Target, large ribosomal subunit protein uL24 from Finegoldia magna: MKIKNGDTVIVISGKDKGKTGNVIEVLAKKNKVVVEGVNIVTKHQKANGRGVESGLIKKEAPIDVSNVMYYDAKNKKGTRLGYKFEDGKKVRFMKSNNETIK

Starting binder, a nanobody (VHH): QVQLVESGGGLVQAGGSLRLSCAASGRTFSIYIMGWYRQAPGKQRELVAAIYRFDETAYGDFVKGRFTISRGNAKNTVYLQMNSLSVEDTAVYYCAAQLYKYGPPQPPSESNADYWGQGTQVTVSS

The site combines the target's strand residues I57 to E60 with nearby hydrophobic side chains, including I24, I40 and P62, and a loop carrying N48 and V52. The nanobody's CDR1 loop starts beside target I24 and E36, CDR2 lies along I57, K58 and E60, and CDR3 reaches E25, K59, P62 and N48. Numbering is sequential along each chain and follows no antibody scheme. All structures and binding effects here are computed, and none has been tested experimentally.

## Variant 1: positions 53 and 102

Problem: The binder changes R to E at position 53 in CDR2 and Y to I at position 102 in CDR3. R53 forms a salt bridge with target E60, while Y102 rests against target A61 and P62 and hydrogen-bonds to E25 through its backbone. What consequence does this have for predicted binding?

Solution: Predicted binding becomes weaker, so the starting design stays. The model cannot place this variant reliably. Repulsion between the new glutamate and target E60 is plausible, though either edit could be responsible.

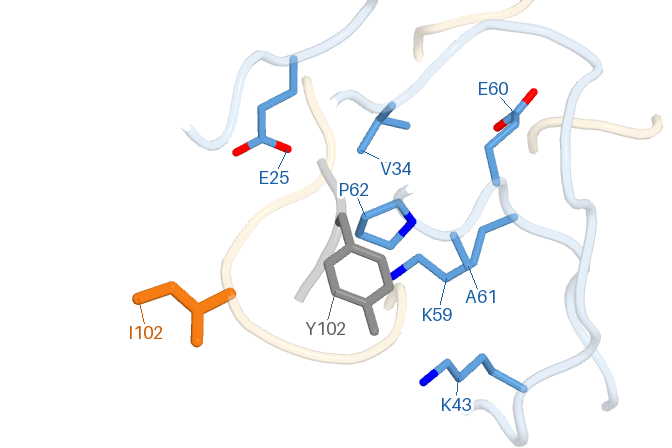
Y to I at position 102, overlaid on the earlier pose near target E25, A61 and P62, with the old side chain gray, the new one orange and target residues blue. Dashes in these pictures mark polar contacts in a single prediction; the description keeps to bonds found in a majority of the models.

## Variant 2: positions 103 and 109

Problem: CDR3 changes G to P at position 103 and S to D at position 109. The G103 backbone hydrogen-bonds to target K59, and S109 grazes target N48. Do these edits undermine what the starting design does well?

Solution: No, the variant is predicted to keep pace, and neither edit is kept. P103 has no lasting contact, while D109 forms a salt bridge with target R50. Proline lacks a backbone NH to donate, and the lost bond and new bridge may cancel.

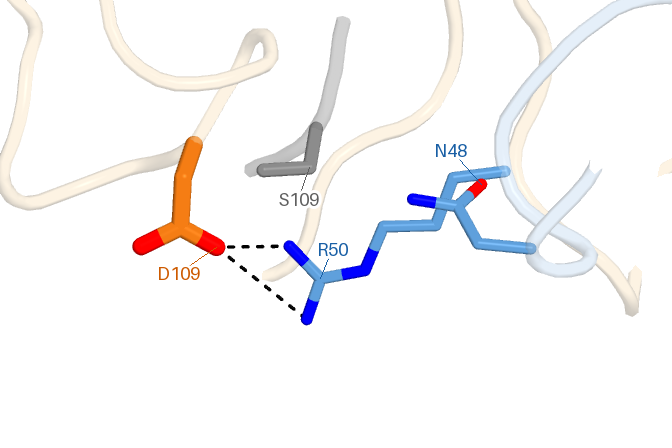
S to D at position 109, with target N48 and R50.

## Variant 3: position 59

Problem: CDR2 changes Y to E at position 59, where the tyrosine lightly brushes target G51 and E53. Could this cost the binder some of its modeled grip?

Solution: No, the predicted grip stays about as before, and the starting design remains. The glutamate only skims target V52, suggesting that this peripheral position contributes little with either side chain.

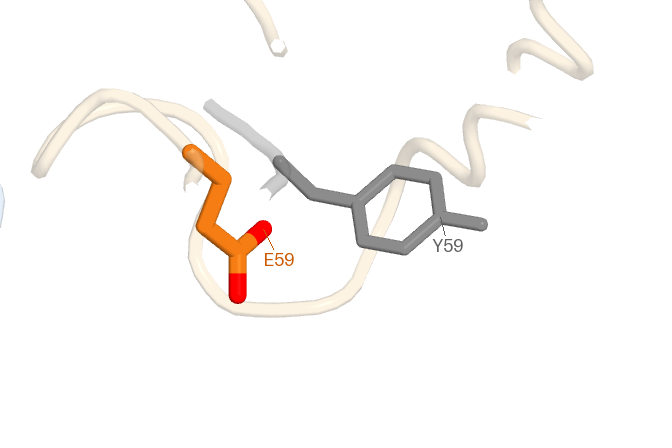
Y to E at position 59, with no target residue close enough to draw.

## Variant 4: positions 52 and 107

Problem: The edits are Y to V at position 52 in CDR2 and P to T at position 107 in CDR3. Y52 lies against target I57, and P107 against target N48. What happens to predicted binding?

Solution: It weakens in the model, and both edits are dropped. No dependable pose emerges. Valine may be too short to cover target I57 as the ring does, but its effect cannot be separated from the threonine's.

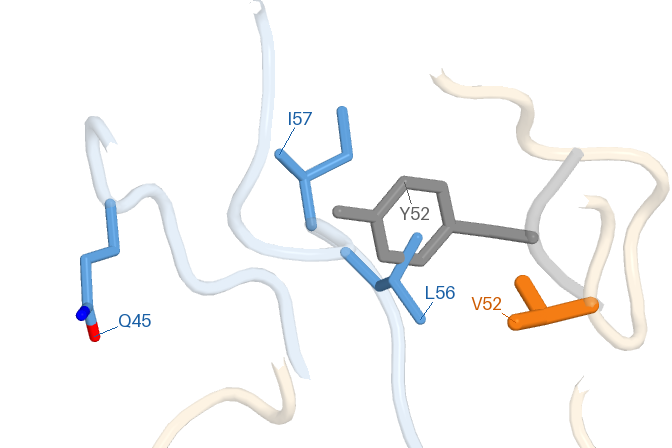
Y to V at position 52, with target Q45, L56 and I57.

## Variant 5: positions 52 and 56

Problem: CDR2 changes Y to K at position 52 and E to R at position 56. Both original residues contact target I57, and E56 also hydrogen-bonds to the backbone of target K58. Does this undermine the existing interface?

Solution: Yes, it is predicted to, and the starting design stays. The variant's placement is uncertain. Two new positive charges may be unwelcome near target K58 and K59, and arginine cannot accept a hydrogen bond as glutamate can.

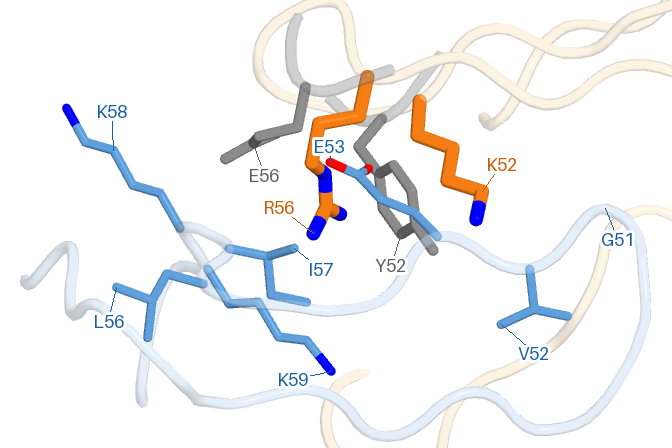
Y to K at position 52 and E to R at position 56, with target I57, K58 and K59.

## Variant 6: positions 102 and 105

Problem: CDR3 changes Y to H at position 102 and P to K at position 105. Y102 meets target E25, A61 and P62, while P105 just reaches target Q45. Could the binder lose some modeled grip?

Solution: Yes, the predicted grip loosens, and the edits are discarded. Without a trustworthy pose, the cause is open: histidine offers less hydrophobic surface, and lysine may be repelled by target K46.

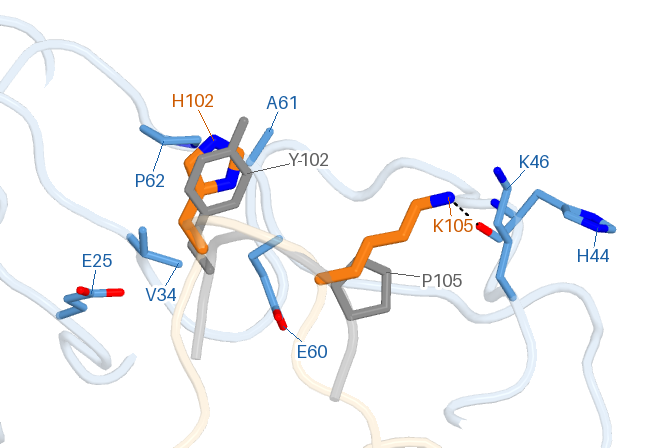
Y to H at position 102 and P to K at position 105, with target E25, K46, A61 and P62.

## Variant 7: position 105

Problem: CDR3 changes P to D at position 105, replacing the proline that grazes target Q45. What consequence does this have for predicted binding?

Solution: Predicted binding becomes stronger, making this the best design so far. D105 lightly touches target K43, Q45 and K46, and binder D61 gains contact with target G51. No salt bridge appears at position 105, but a negative charge probably suits the two nearby lysines. That would also fit the setback in variant 6.

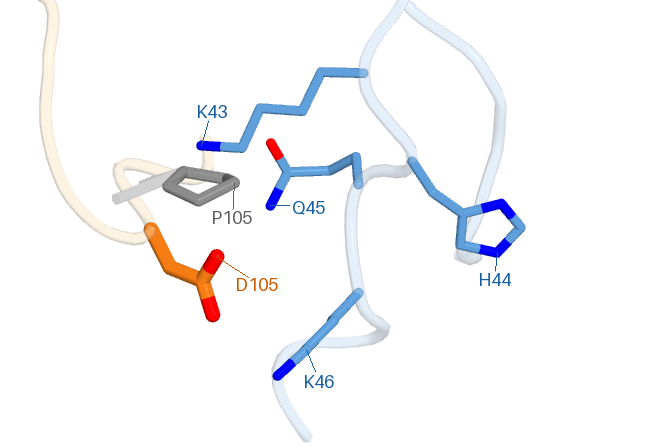
P to D at position 105, with target K43, H44, Q45 and K46.

## Variant 8: position 54

Problem: With D105 carried forward, CDR2 changes F to Q at position 54. The phenylalanine sits against target I40 and K58. Does this undermine what the best design so far does well?

Solution: Yes, the predicted loss is large, and F54 stays. The model finds no convincing arrangement. Since this edit stands alone, it points to F54 as an anchor, probably because polar glutamine cannot replace a ring covering target I40 and the hydrocarbon stem of K58.

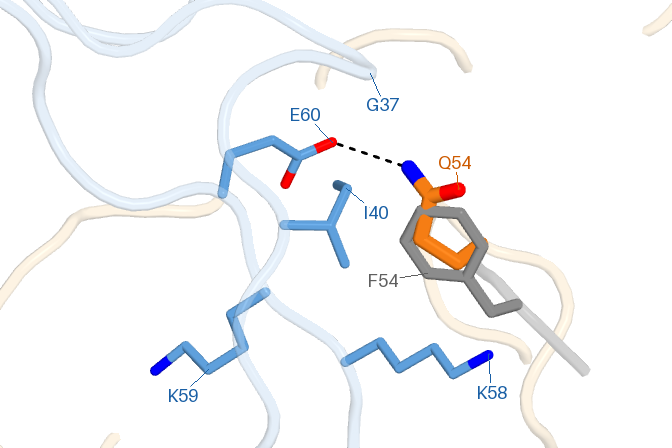
F to Q at position 54, with target I40, K58, K59 and E60.

## Variant 9: position 101

Problem: CDR3 changes K to Y at position 101, where the lysine makes only glancing contact with target E25 and K59. Could this cost some modeled grip?

Solution: Yes, the predicted grip loosens, so K101 stays. The variant has no reliable pose, and the faint original contacts do not explain the loss. Longer-range attraction to target E25 may contribute.

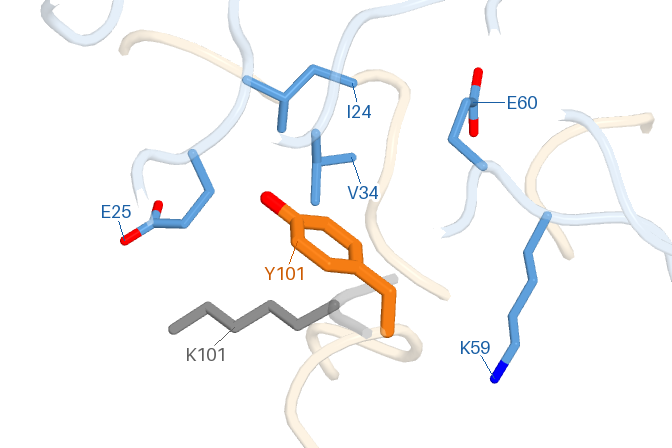
K to Y at position 101, with target E25, K59 and E60.

## Variant 10: positions 27 and 53

Problem: The edits are R to H at position 27 in CDR1 and R to I at position 53 in CDR2. These arginines form salt bridges with target E36 and E60, respectively. How does predicted binding respond?

Solution: It becomes far weaker in the model, and both arginines stay. The complex cannot be placed with confidence. Losing two charge pairs is the likely cause. Both variants that replace R53 fare worse, although neither isolates it.

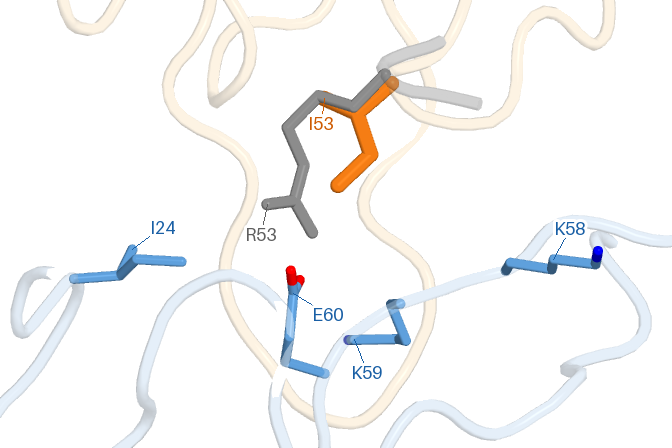
R to I at position 53, overlaid on the earlier pose near target I24, K58, K59 and E60.

## Variant 11: positions 107 and 109

Problem: CDR3 changes P to R at position 107 and S to G at position 109. P107 leans on target N48, while S109 now has no consistent contact. Does this undermine the best design so far?

Solution: No, it is predicted to build on it, and both edits are kept. R107 hydrogen-bonds to the backbone of target K46, G49 and R50 and lies against G49, while G109 stays unengaged. Binder Y52 gains a hydrogen bond to target Q45, binder Y52 and E56 reach target V52, and binder D61 leaves target G51. Arginine's long reach and multiple donors plausibly suit this loop's carbonyls, though glycine's flexibility may also help.

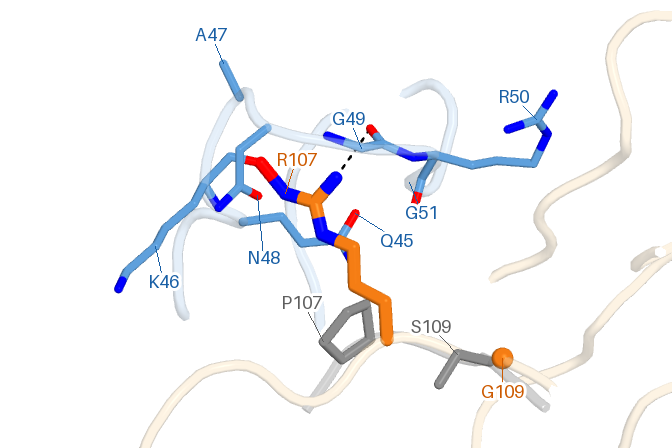
P to R at position 107 and S to G at position 109, with target K46, N48, G49 and R50.

## Variant 12: positions 56 and 57

Problem: CDR2 changes E to K at position 56 and T to M at position 57. E56 contacts target V52 and I57 and hydrogen-bonds to the K58 backbone, while binder T57 skims target V52 and E53. Could the modeled grip suffer?

Solution: Yes, the predicted grip loosens greatly, and neither edit is kept. No credible pose results. As in variant 5, a positive residue replaces E56, suggesting that its charge or hydrogen bond matters, but both variants include a second edit.

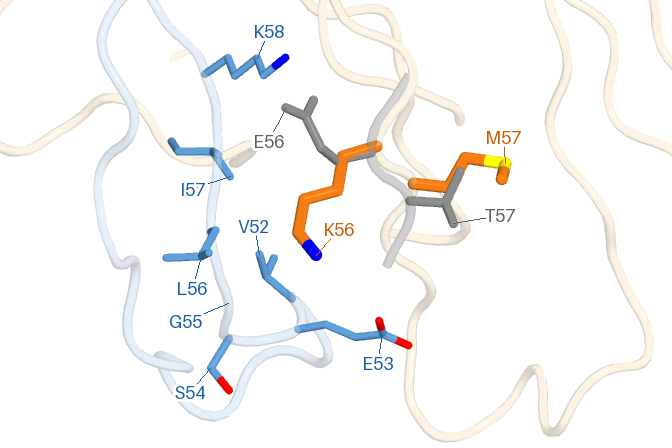
E to K at position 56 and T to M at position 57, with target V52, E53, I57 and K58.

## Variant 13: position 30

Problem: CDR1 changes S to H at position 30, where serine only brushes target E36. What does this mean for predicted binding?

Solution: Predicted binding becomes weaker, and the edit is dropped. H30 presses against target E36, and binder D61, Y102 and R107 gain contact with target G51, L27 and N48, respectively. However, binder Y52 and E56 lose target V52, and binder A58 loses target G51. These CDR2 losses may outweigh the gains.

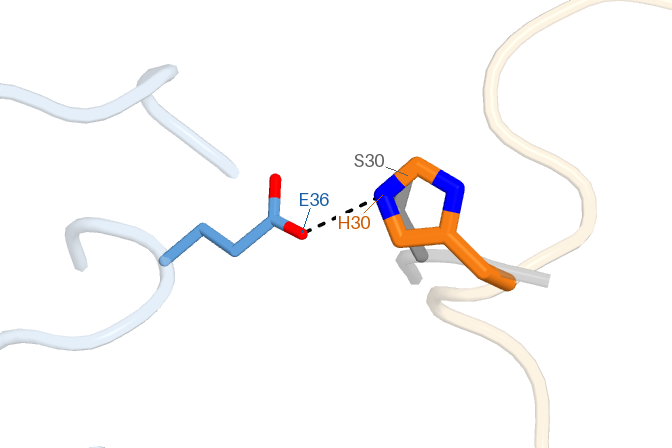
S to H at position 30, with target E36.

## Variant 14: positions 29 and 102

Problem: The edits are F to Y at position 29 in CDR1 and Y to L at position 102 in CDR3. F29 has no stable target contact, while Y102 rests on target A61 and P62 and bonds to E25 through its backbone. Does this undermine the existing interface?

Solution: No, the predicted gain is large, and this becomes the best design so far. The pose shifts, with Y29 settling against target G6, N22 and I24, and L102 against target L27. Binder Y32 engages target K58 and K59, and binder R53 adds packing against target E60. Binder I31 releases target I24, and binder Y52 and E56 release target V52. The new CDR1 footing probably helps, but neither edit can take sole credit.

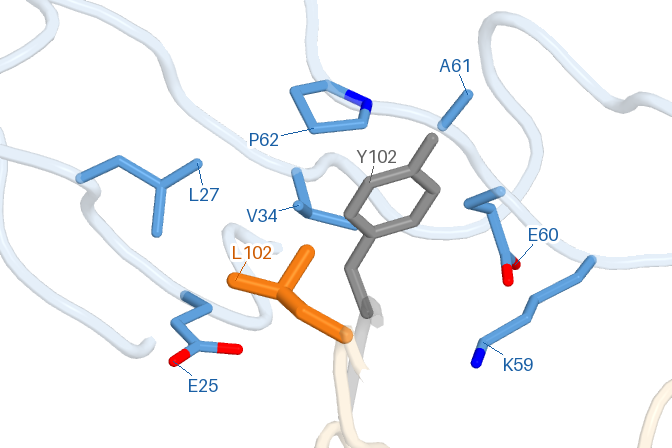
Y to L at position 102, with target E25, L27, A61 and P62.

## Variant 15: positions 30 and 102

Problem: The edits are S to I at position 30 in CDR1 and L to F at position 102 in CDR3. S30 now grazes target I24, and L102 contacts target L27. Could this cost some modeled grip?

Solution: No, the predicted grip tightens, and both edits are carried forward. I30 only skims target I24, while F102 spans target L27 and P62, suggesting that the ring fills this hydrophobic patch better, though the edits are not tested separately. Hydrogen bonding to target K59 passes from binder G103 to P104 and Q106. Target Q45 gains packing from binder D105 but loses that of R107 and its bond to Y52.

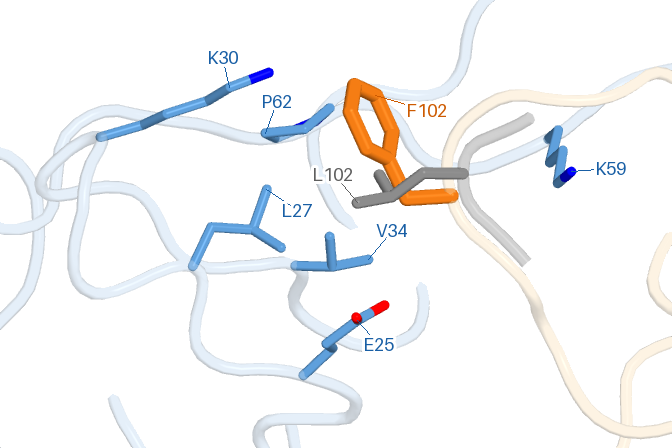
L to F at position 102, with target L27, V34 and P62.

## Variant 16: positions 102 and 107

Problem: CDR3 changes F to Y at position 102 and R to E at position 107. F102 covers target L27 and P62, while R107 bonds to the backbone of target K46 and rests on N48. What is the consequence for predicted binding?

Solution: Predicted binding is essentially unchanged, so F102 and R107 stay. Y102 keeps the same partners, while E107 merely brushes target R50. At target Q45, binder Y52 regains its hydrogen bond as D105 loses its packing and Q106 its backbone bond. R107 therefore seems replaceable in this pose, unless the tyrosine offsets its loss.

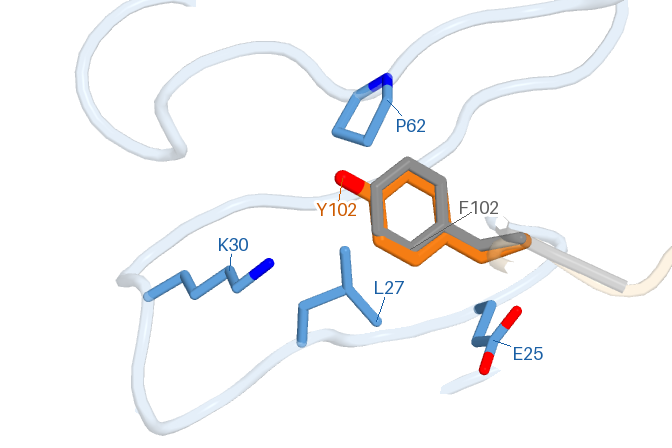
F to Y at position 102, with target E25, L27, K30 and P62.

## Variant 17: position 29

Problem: CDR1 changes Y to L at position 29. The tyrosine lies across target G6, N22, I24 and E36. Does this undermine what the best design so far does well?

Solution: Yes, the predicted loss is severe, and Y29 stays. L29 finds no lasting contact. Binder Y100 loses its packing on target E60, F102 its packing on target L27, and P104 its bond to target K59. New contacts from binder I30 to target I24 and binder R53 to target E36 evidently do not compensate. The broad tyrosine ring likely steadies the whole pose.

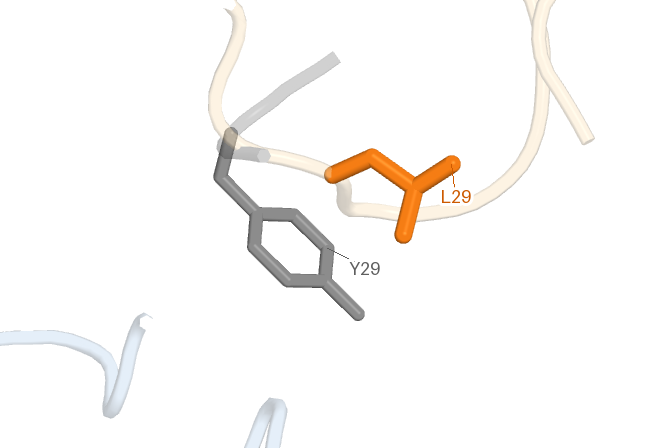
Y to L at position 29, with the old binder overlaid on the new pose and no target residue close enough to draw.

## What the predictions favor

The best design overall is variant 15, predicted to bind far better than the start: QVQLVESGGGLVQAGGSLRLSCAASGRTYIIYIMGWYRQAPGKQRELVAAIYRFDETAYGDFVKGRFTISRGNAKNTVYLQMNSLSVEDTAVYYCAAQLYKFGPDQRPGESNADYWGQGTQVTVSS

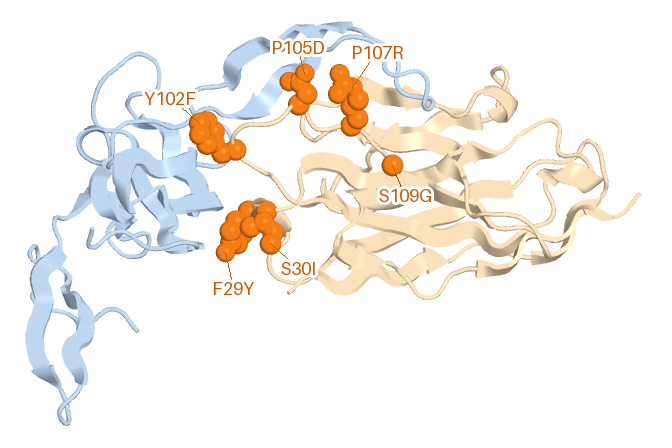
The final complex, with the target pale blue, the binder pale orange and side chains that differ from the start as orange spheres.

This binder carries the new residues Y29, I30, F102, D105, R107 and G109. The predictions favor aromatic rings on the target's hydrophobic patches. Single edits give the clearest support to binder Y29 over target I24 and binder F54 over target I40. Paired edits suggest keeping binder Y52 against target I57, and phenylalanine or tyrosine at position 102 against target L27 and P62.

Around these rings, the predictions favor backbone hydrogen bonds and matched charges. Binder Y32 and E56 bond to the backbone of target K58, and binder Y100 to that of target E60. Binder R53 pairs with target E60, an acidic residue at position 105 appears to suit target K43 and K46, and lysine is preferred to tyrosine at position 101. Binder positions 59, 107 and 109 look more tolerant.

The models disfavor leucine at binder position 29, histidine at 30 and glutamine at 54. Less certainly, they also argue against removing the positive charge at 53 or introducing one at 52, 56 or 105, near the target's lysines.